# Substitutions in a nanobody designed against a Coriobacteriales thioredoxin

Target, thioredoxin from Coriobacteriales: MHLRELAPGEQLEDIIASSPLALLQFGTQSCAPCGALHQKIDSWLDEREKTPGHLPLAAVYISLDEHPALAAQADVLSAPTLRFYAEGQLWAEAKGYFSLEAFLGRAERAEQILQEGTASQTR

Starting binder, a VHH numbered sequentially along its chain: QVQLVESGGGSVQAGGSLRLSCAASGSISNIISMGWYRQAPGKQRELVAAIYRGGVTIYADFVKGRFTISRDNAKNTVYLQMNSLKPEDTAVYYCKARTFPPGRRFRTVAYWGQGTQVTVSS

All structures and binding outcomes described here were predicted by computation, and none came from an assay.

## Round 1

The starting binder, the first baseline, received I32→L + S33→N + Y52→W. In CDR1, I32 had packed against target A17 and S33 had grazed target E87. In CDR2, Y52 had rested on target S19, P20 and E87 and hydrogen-bonded to E87.

For predicted binding, the combination was strongly detrimental and was discarded. No reliable pose emerged. Losing the tyrosine hydroxyl may have mattered, but the substitutions could not be separated.

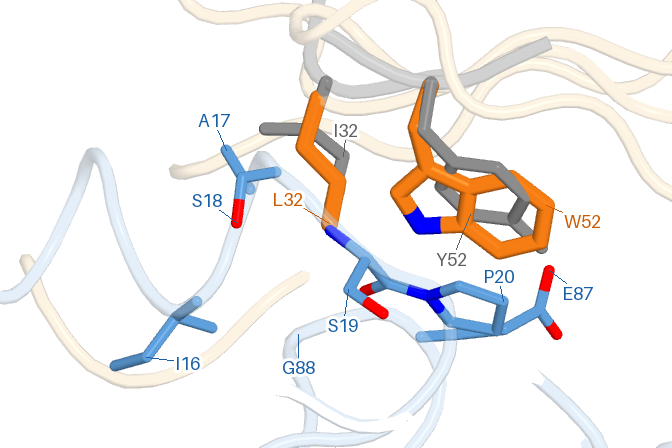
Binder Y52→W and I32→L near target A17, S19, P20 and E87, with old side chains gray, new ones orange and target residues blue. In every panel, a dashed line is a polar contact in that particular model; the text goes by what most predictions agree on, which may be fewer bonds.

## Round 2

F106→I replaced a CDR3 ring that had packed against target I16 and Y85.

Predicted binding was better than the baseline's, and the variant became the new baseline. I106 only brushed target Q89 and L90. Elsewhere, binder L47, Y52 and F100 gained packing on target T118, S18 and A17, respectively, while binder I58 left target L55. The smaller side chain may have let its neighbors settle more closely.

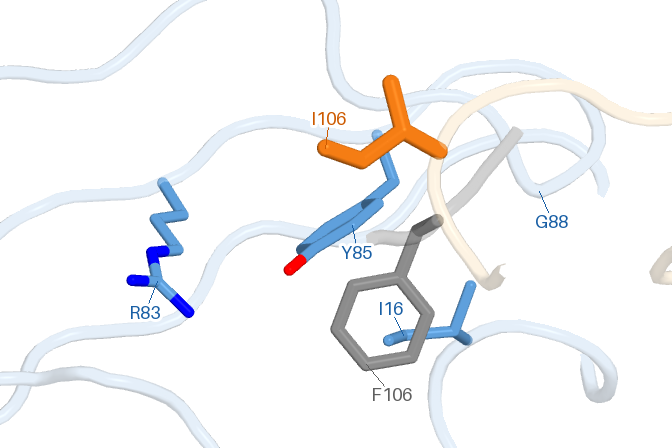
Binder F106→I near target I16 and Y85.

## Round 3

I106→F + R107→K + T108→V altered CDR3. I106 and R107 had lightly touched target Q89, I106 also L90, and T108 had packed on target G88 and Q89.

These substitutions weakened modelled binding and were dropped. F106 packed on target E13, I16 and Y85, and K107 made no steady contact. V108 kept the threonine's packing, and its backbone hydrogen-bonded to target R123. The packing gained elsewhere in round 2 disappeared, suggesting that the restored ring had a cost despite its own contacts.

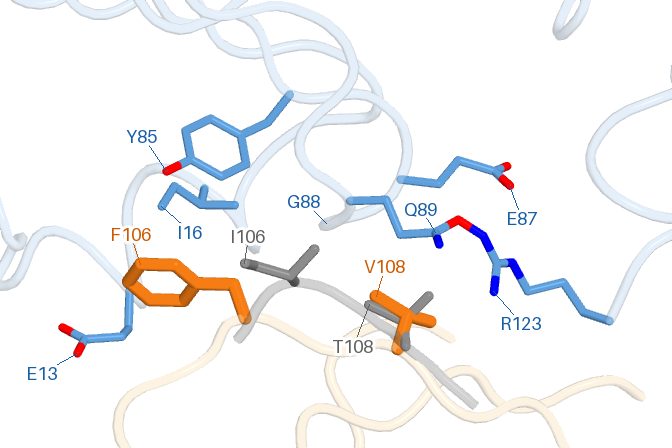
Binder T108→V and I106→F near target I16, Y85, G88, Q89 and R123.

## Round 4

T108→Y put a large aromatic ring where binder threonine had packed against target G88 and Q89.

As far as predicted binding went, the substitution was highly detrimental, and T108 stayed. The complex could not be modelled with confidence. Glycine lets a partner approach its backbone closely, so there may have been too little room for tyrosine.

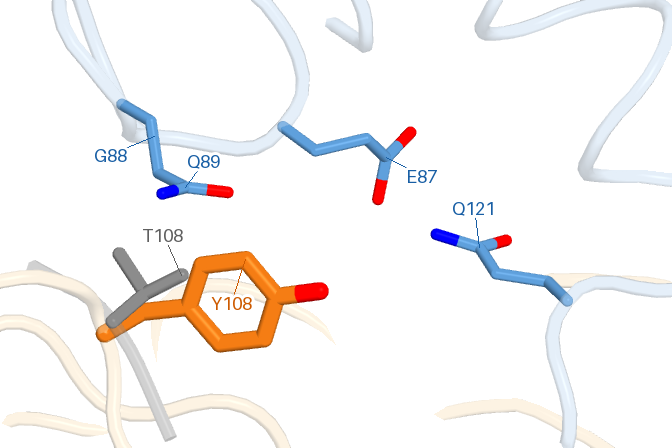
Binder T108→Y near target G88 and Q89.

## Round 5

This round combined Y52→R + R98→V + F100→R + I106→P. Binder Y52 had covered target S18 to P20 and hydrogen-bonded to E87. In CDR3, R98 had packed on target E87, F100 on E13, I16, A17 and G88, and I106 had skimmed Q89 and L90.

Computed binding was far worse than that of the baseline, which was retained. No dependable pose was found. Exchanging both rings for charged, flexible chains probably sacrificed packing, although no single cause was isolated.

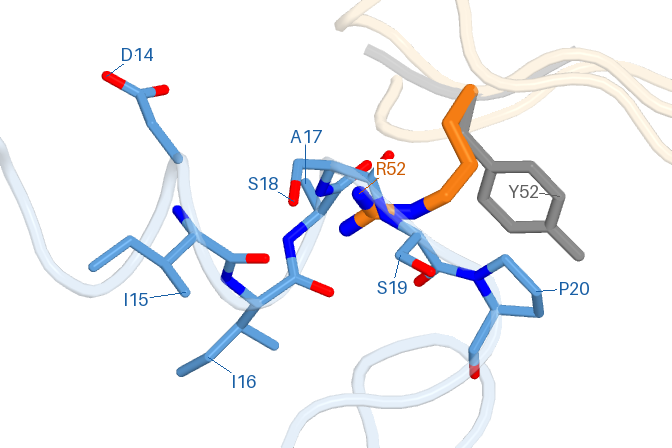
Binder Y52→R near target S18, S19 and P20, with the variant laid onto the earlier design's pose.

## Round 6

The substitutions were I32→Y + Y52→R + F100→H + T108→W. Binder I32 and F100 had shared target A17, with F100 also on E13, I16 and G88. Y52 had engaged target S18 to P20 and E87, and T108 had lain against G88 and Q89.

The set greatly weakened predicted binding and was rejected. The binder's placement was uncertain. Tryptophan at 108 may have repeated the crowding inferred in round 4, compounded by the loss of Y52.

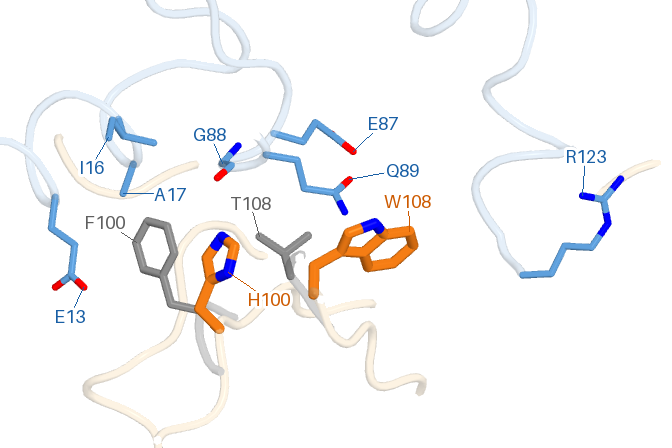
Binder T108→W and F100→H near target I16, A17, G88 and Q89, with the variant laid onto the earlier design's pose.

## Round 7

R53→T shortened a CDR2 residue that had formed a salt bridge with target D14, packed on A17 and shared a backbone-to-backbone hydrogen bond with A17.

For modelled binding, the change was severely detrimental, so R53 remained. No trustworthy pose resulted. Threonine lacks the reach and charge to pair with the aspartate on this target helix, and its branching may also have disturbed the CDR2 backbone.

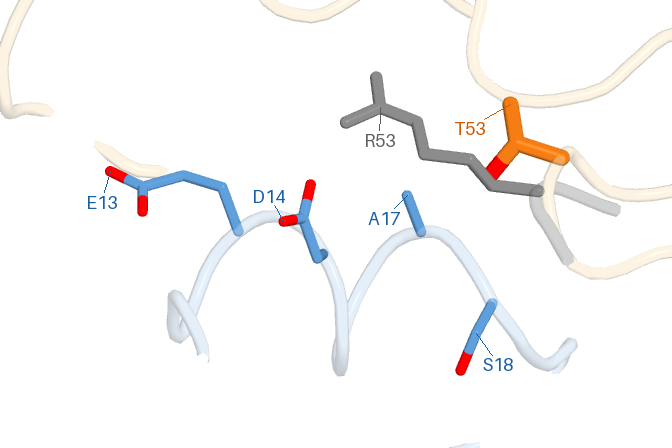
Binder R53→T near target D14 and A17.

## Round 8

Y52→I + R53→S + R98→W + I106→L spanned CDR2 and CDR3. Binder Y52 and R98 had both contacted target E87, with Y52 also on S18 to P20. R53 had engaged target D14 and A17, while I106 had just reached Q89 and L90.

Predicted binding fell far below that of the baseline, which stood. The variant had no well-defined pose. Removing the binder's polar partners for both D14 and E87 was a plausible cause.

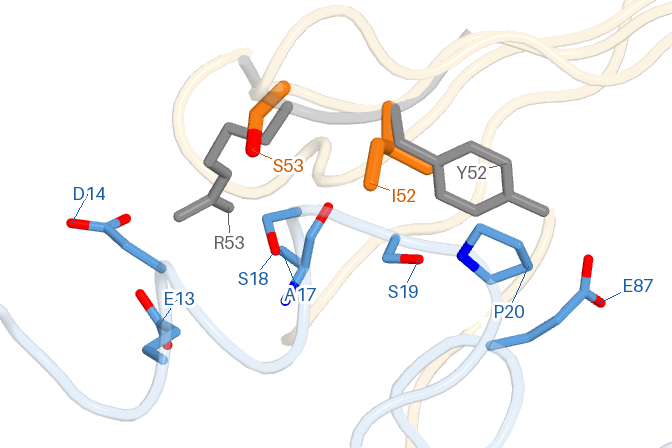
Binder Y52→I and R53→S near target D14, A17, P20 and E87, with the variant laid onto the earlier design's pose.

## Round 9

K96→Q + R98→Y + F100→N + R105→T all lay in CDR3. K96 had lacked steady contact, R98 had packed on target E87, F100 on E13, I16, A17 and G88, and R105 had grazed E13.

Together they sharply weakened computed binding and were set aside. No convincing complex was obtained. The loop lost both a hydrophobic ring and positive charge near target glutamates, and either could have contributed.

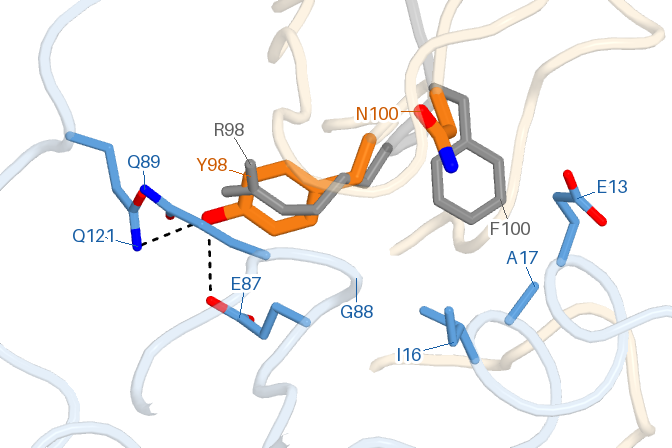
Binder R98→Y and F100→N near target E13, I16, A17 and E87.

## Round 10

In I32→M + P101→I + T108→V, binder I32 had packed on target A17 and T108 on G88 and Q89, while P101 had made no lasting contact.

For predicted binding, the combination was beneficial and became the baseline. M32 reached target I16, A17, E87 and G88, V108 packed on G88, and I101 made no steady contact. Binder I106 now packed on target L12, E13 and I16, while F100 left G88. Methionine's longer, flexible chain may have filled the space between the target's helix and its E87–G88 loop, though its contribution was not isolated.

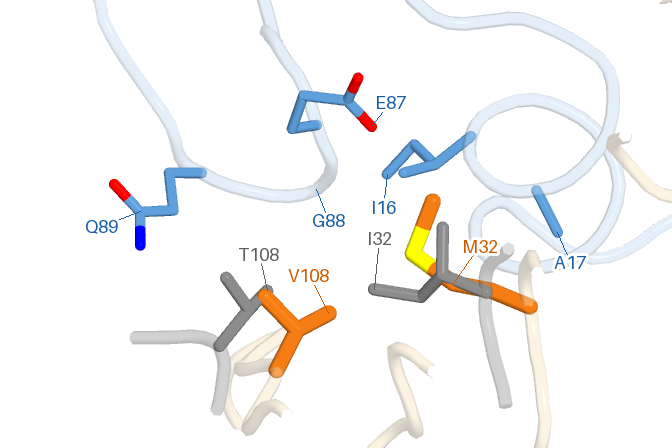
Binder I32→M and T108→V near target I16, A17, E87 and G88.

## Round 11

The binder next received Y52→W + R53→E + F100→Y + I106→K. Y52 had contacted target S18 to P20 and E87, and R53 had packed on and hydrogen-bonded to A17. F100 and I106 had shared target E13 and I16, extending to A17 and L12, respectively.

Modelled binding was much worse than the baseline's, and nothing was kept. The pose was unresolved. Glutamate near target D14 could have been repelled, and lysine was probably ill-suited to L12 and I16.

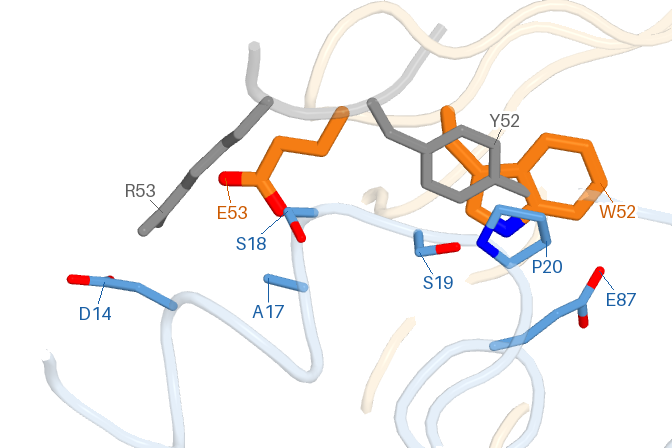
Binder Y52→W and R53→E near target D14, A17, P20 and E87.

## Round 12

S33→L + R53→Q + R98→S + F100→D involved every CDR. Binder S33 had brushed target E87 and R98 had formed a salt bridge with it. R53 had contacted target A17, and F100 had covered E13, I16 and A17.

The set greatly weakened predicted binding and was abandoned. The binder adopted a different pose: L33 packed on target A72 and L77, S98 hydrogen-bonded to D75, D100 paired with K95, and Q53 had no steady partner. These new contacts apparently did not compensate for those lost.

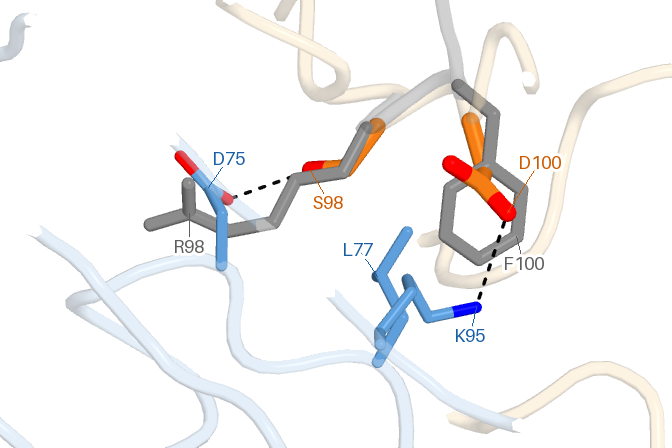
Binder F100→D and R98→S near target D75, L77 and K95, with the old binder laid onto the new pose.

## Round 13

A110→D introduced a negative charge at a CDR3 position that had made no steady target contact.

As far as computed binding went, it was detrimental, and the baseline was unchanged. D110 made no steady contact either. Binder R98 exchanged its salt bridge with target E87 for a hydrogen bond to that residue's backbone, M32 lost target I16, and I106 lost target L12. The effect appeared indirect, perhaps through a rearranged CDR3.

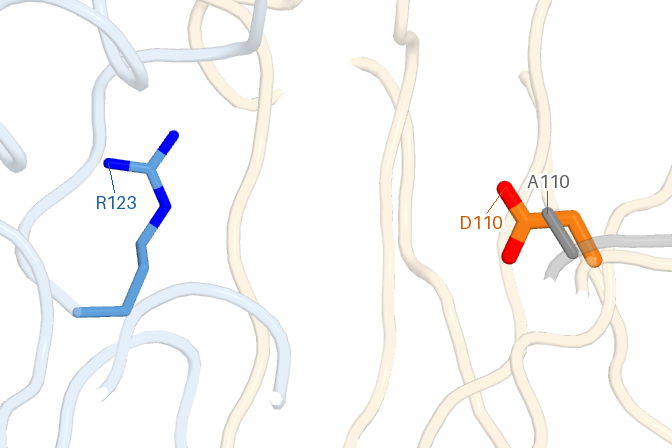
Binder A110→D with target R123.

## Round 14

This variant carried Y52→P + R104→N + V108→K + V109→I. Binder Y52 had engaged target S18 to P20 and E87, R104 had skimmed Q73 and D75, V108 had packed on G88, and V109 had lacked a steady partner.

Predicted binding was far poorer than the baseline's, and the variant was dropped. It could not be placed reliably. Proline removed the ring and hydroxyl at 52 and may have distorted CDR2, while lysine may have fitted poorly against target G88.

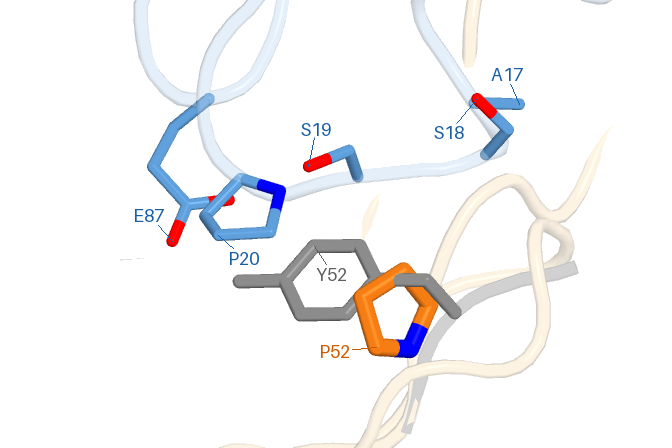
Binder Y52→P near target S19, P20 and E87, with the variant laid onto the earlier design's pose.

## Round 15

Y52→H + R53→K + I106→T changed binder residues that had contacted, in order, target S18 to P20 with E87, target A17, and target L12, E13 and I16.

The substitutions severely weakened modelled binding and were not retained. No credible pose emerged. Keeping an aromatic ring at 52 and a positive charge at 53 was not enough here, possibly because both were shorter, or because threonine offered less hydrophobic surface at 106.

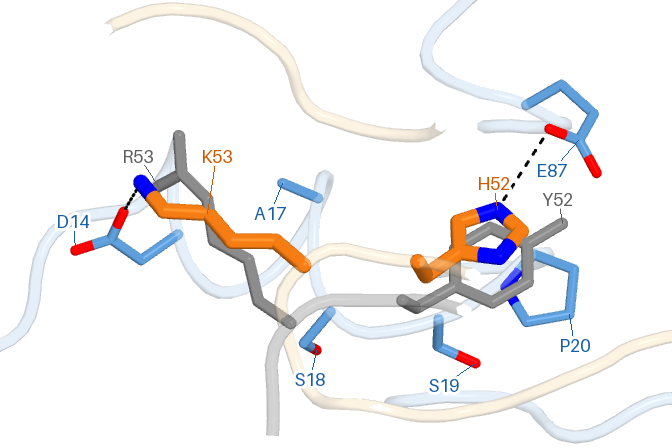
Binder Y52→H and R53→K near target D14, A17, P20 and E87.

## Round 16

In M32→L + R53→G + I106→F, binder M32 had spanned target I16, A17, E87 and G88, R53 had contacted A17, and I106 had packed on L12, E13 and I16.

For predicted binding, the combination was very detrimental and was rejected. The binding geometry was left uncertain. Phenylalanine had been less favorable at 106 in round 2, while glycine may have loosened CDR2 and leucine may have lacked methionine's reach.

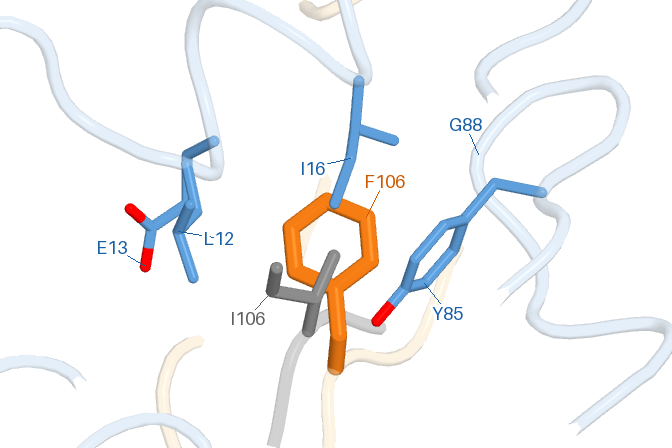
Binder I106→F near target L12, E13, I16 and Y85.

## Round 17

Y52→T alone replaced the binder ring that had packed on target S18, S19, P20 and E87 and hydrogen-bonded to E87.

Computed binding was far worse than the baseline's, so Y52 stayed. No reliable complex was predicted. Threonine kept a hydroxyl but was probably too short to cover P20 and reach E87, suggesting that the site needed tyrosine's size and shape.

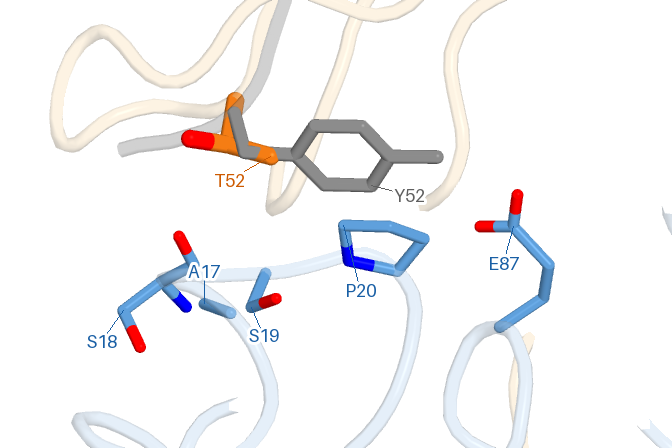
Binder Y52→T near target S19, P20 and E87, with the variant laid onto the earlier design's pose.

## Round 18

The substitutions were V56→P + T99→P + F100→Y + A110→D. In CDR2, V56 had packed on target P56. In CDR3, F100 had covered target E13, I16 and A17, while T99 and A110 had made no steady contact.

The set strengthened predicted binding and was adopted. The pose shifted, with binder P56 adding target S19 and Y100 adding target G88, while P99 and D110 had no steady partners. Backbone-to-backbone hydrogen bonds joined binder G54 to target S18 and binder G103 to target L90, and the backbone of binder I101 bonded to target Q89. Binder M32 lost target I16, and R53 lost target A17.

The prolines may have stiffened the loops in a favorable shape, but no substitution could be credited individually. A110→D, unfavorable alone, was either tolerated or useful in this setting.

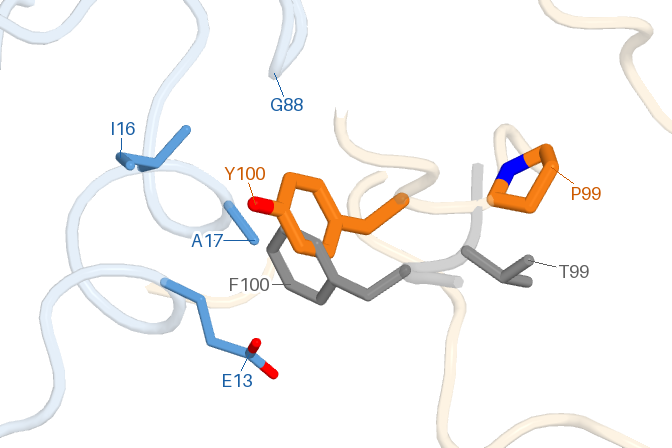
Binder F100→Y and T99→P near target E13, I16, A17 and G88.

## Final design and the target's preferences

The round 18 variant was the best overall, with a confidently modelled interface and far better predicted binding than the start. It carried I32→M + V56→P + T99→P + F100→Y + P101→I + F106→I + T108→V + A110→D.

Final binder: QVQLVESGGGSVQAGGSLRLSCAASGSISNIMSMGWYRQAPGKQRELVAAIYRGGPTIYADFVKGRFTISRDNAKNTVYLQMNSLKPEDTAVYYCKARPYIPGRRIRVVDYWGQGTQVTVSS

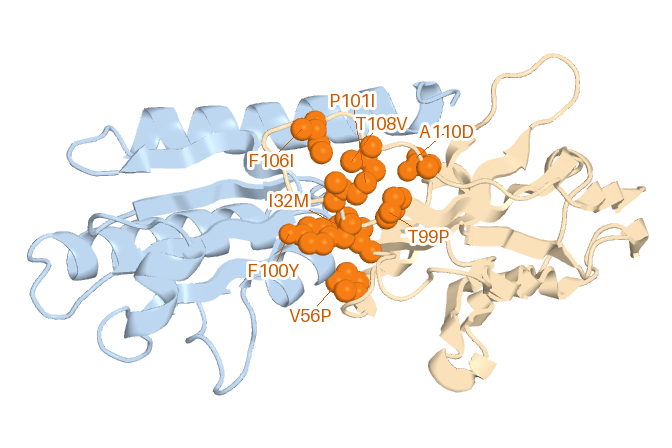
The whole final complex, with the target pale blue, the binder pale orange and side chains that differ from the start as orange spheres.

The predictions favored a binder that covered the target's helix around I16 and A17, the S19–P20 loop and the E87–G88 loop. Tyrosine at binder position 52 packed on S19 and P20 and hydrogen-bonded to E87, which also formed a salt bridge with binder R98. An aromatic ring at 100 and flexible, hydrophobic methionine at 32 linked the helix to G88. Binder P56 and I58 packed on target P56. Along the target's Q89–W91 strand, CDR3 bound largely through backbone hydrogen bonds from positions 101, 103, 105 and 106, with R105 also packing on W91.

The predictions also favored isoleucine over phenylalanine at binder position 106, a small side chain at 108, and arginine at 53, although its contacts with A17 were lost in the final pose. They argued against replacing Y52, placing a bulky ring at 108 and, on the weaker evidence of combined substitutions, removing R98 or putting a charged or small polar residue at 100.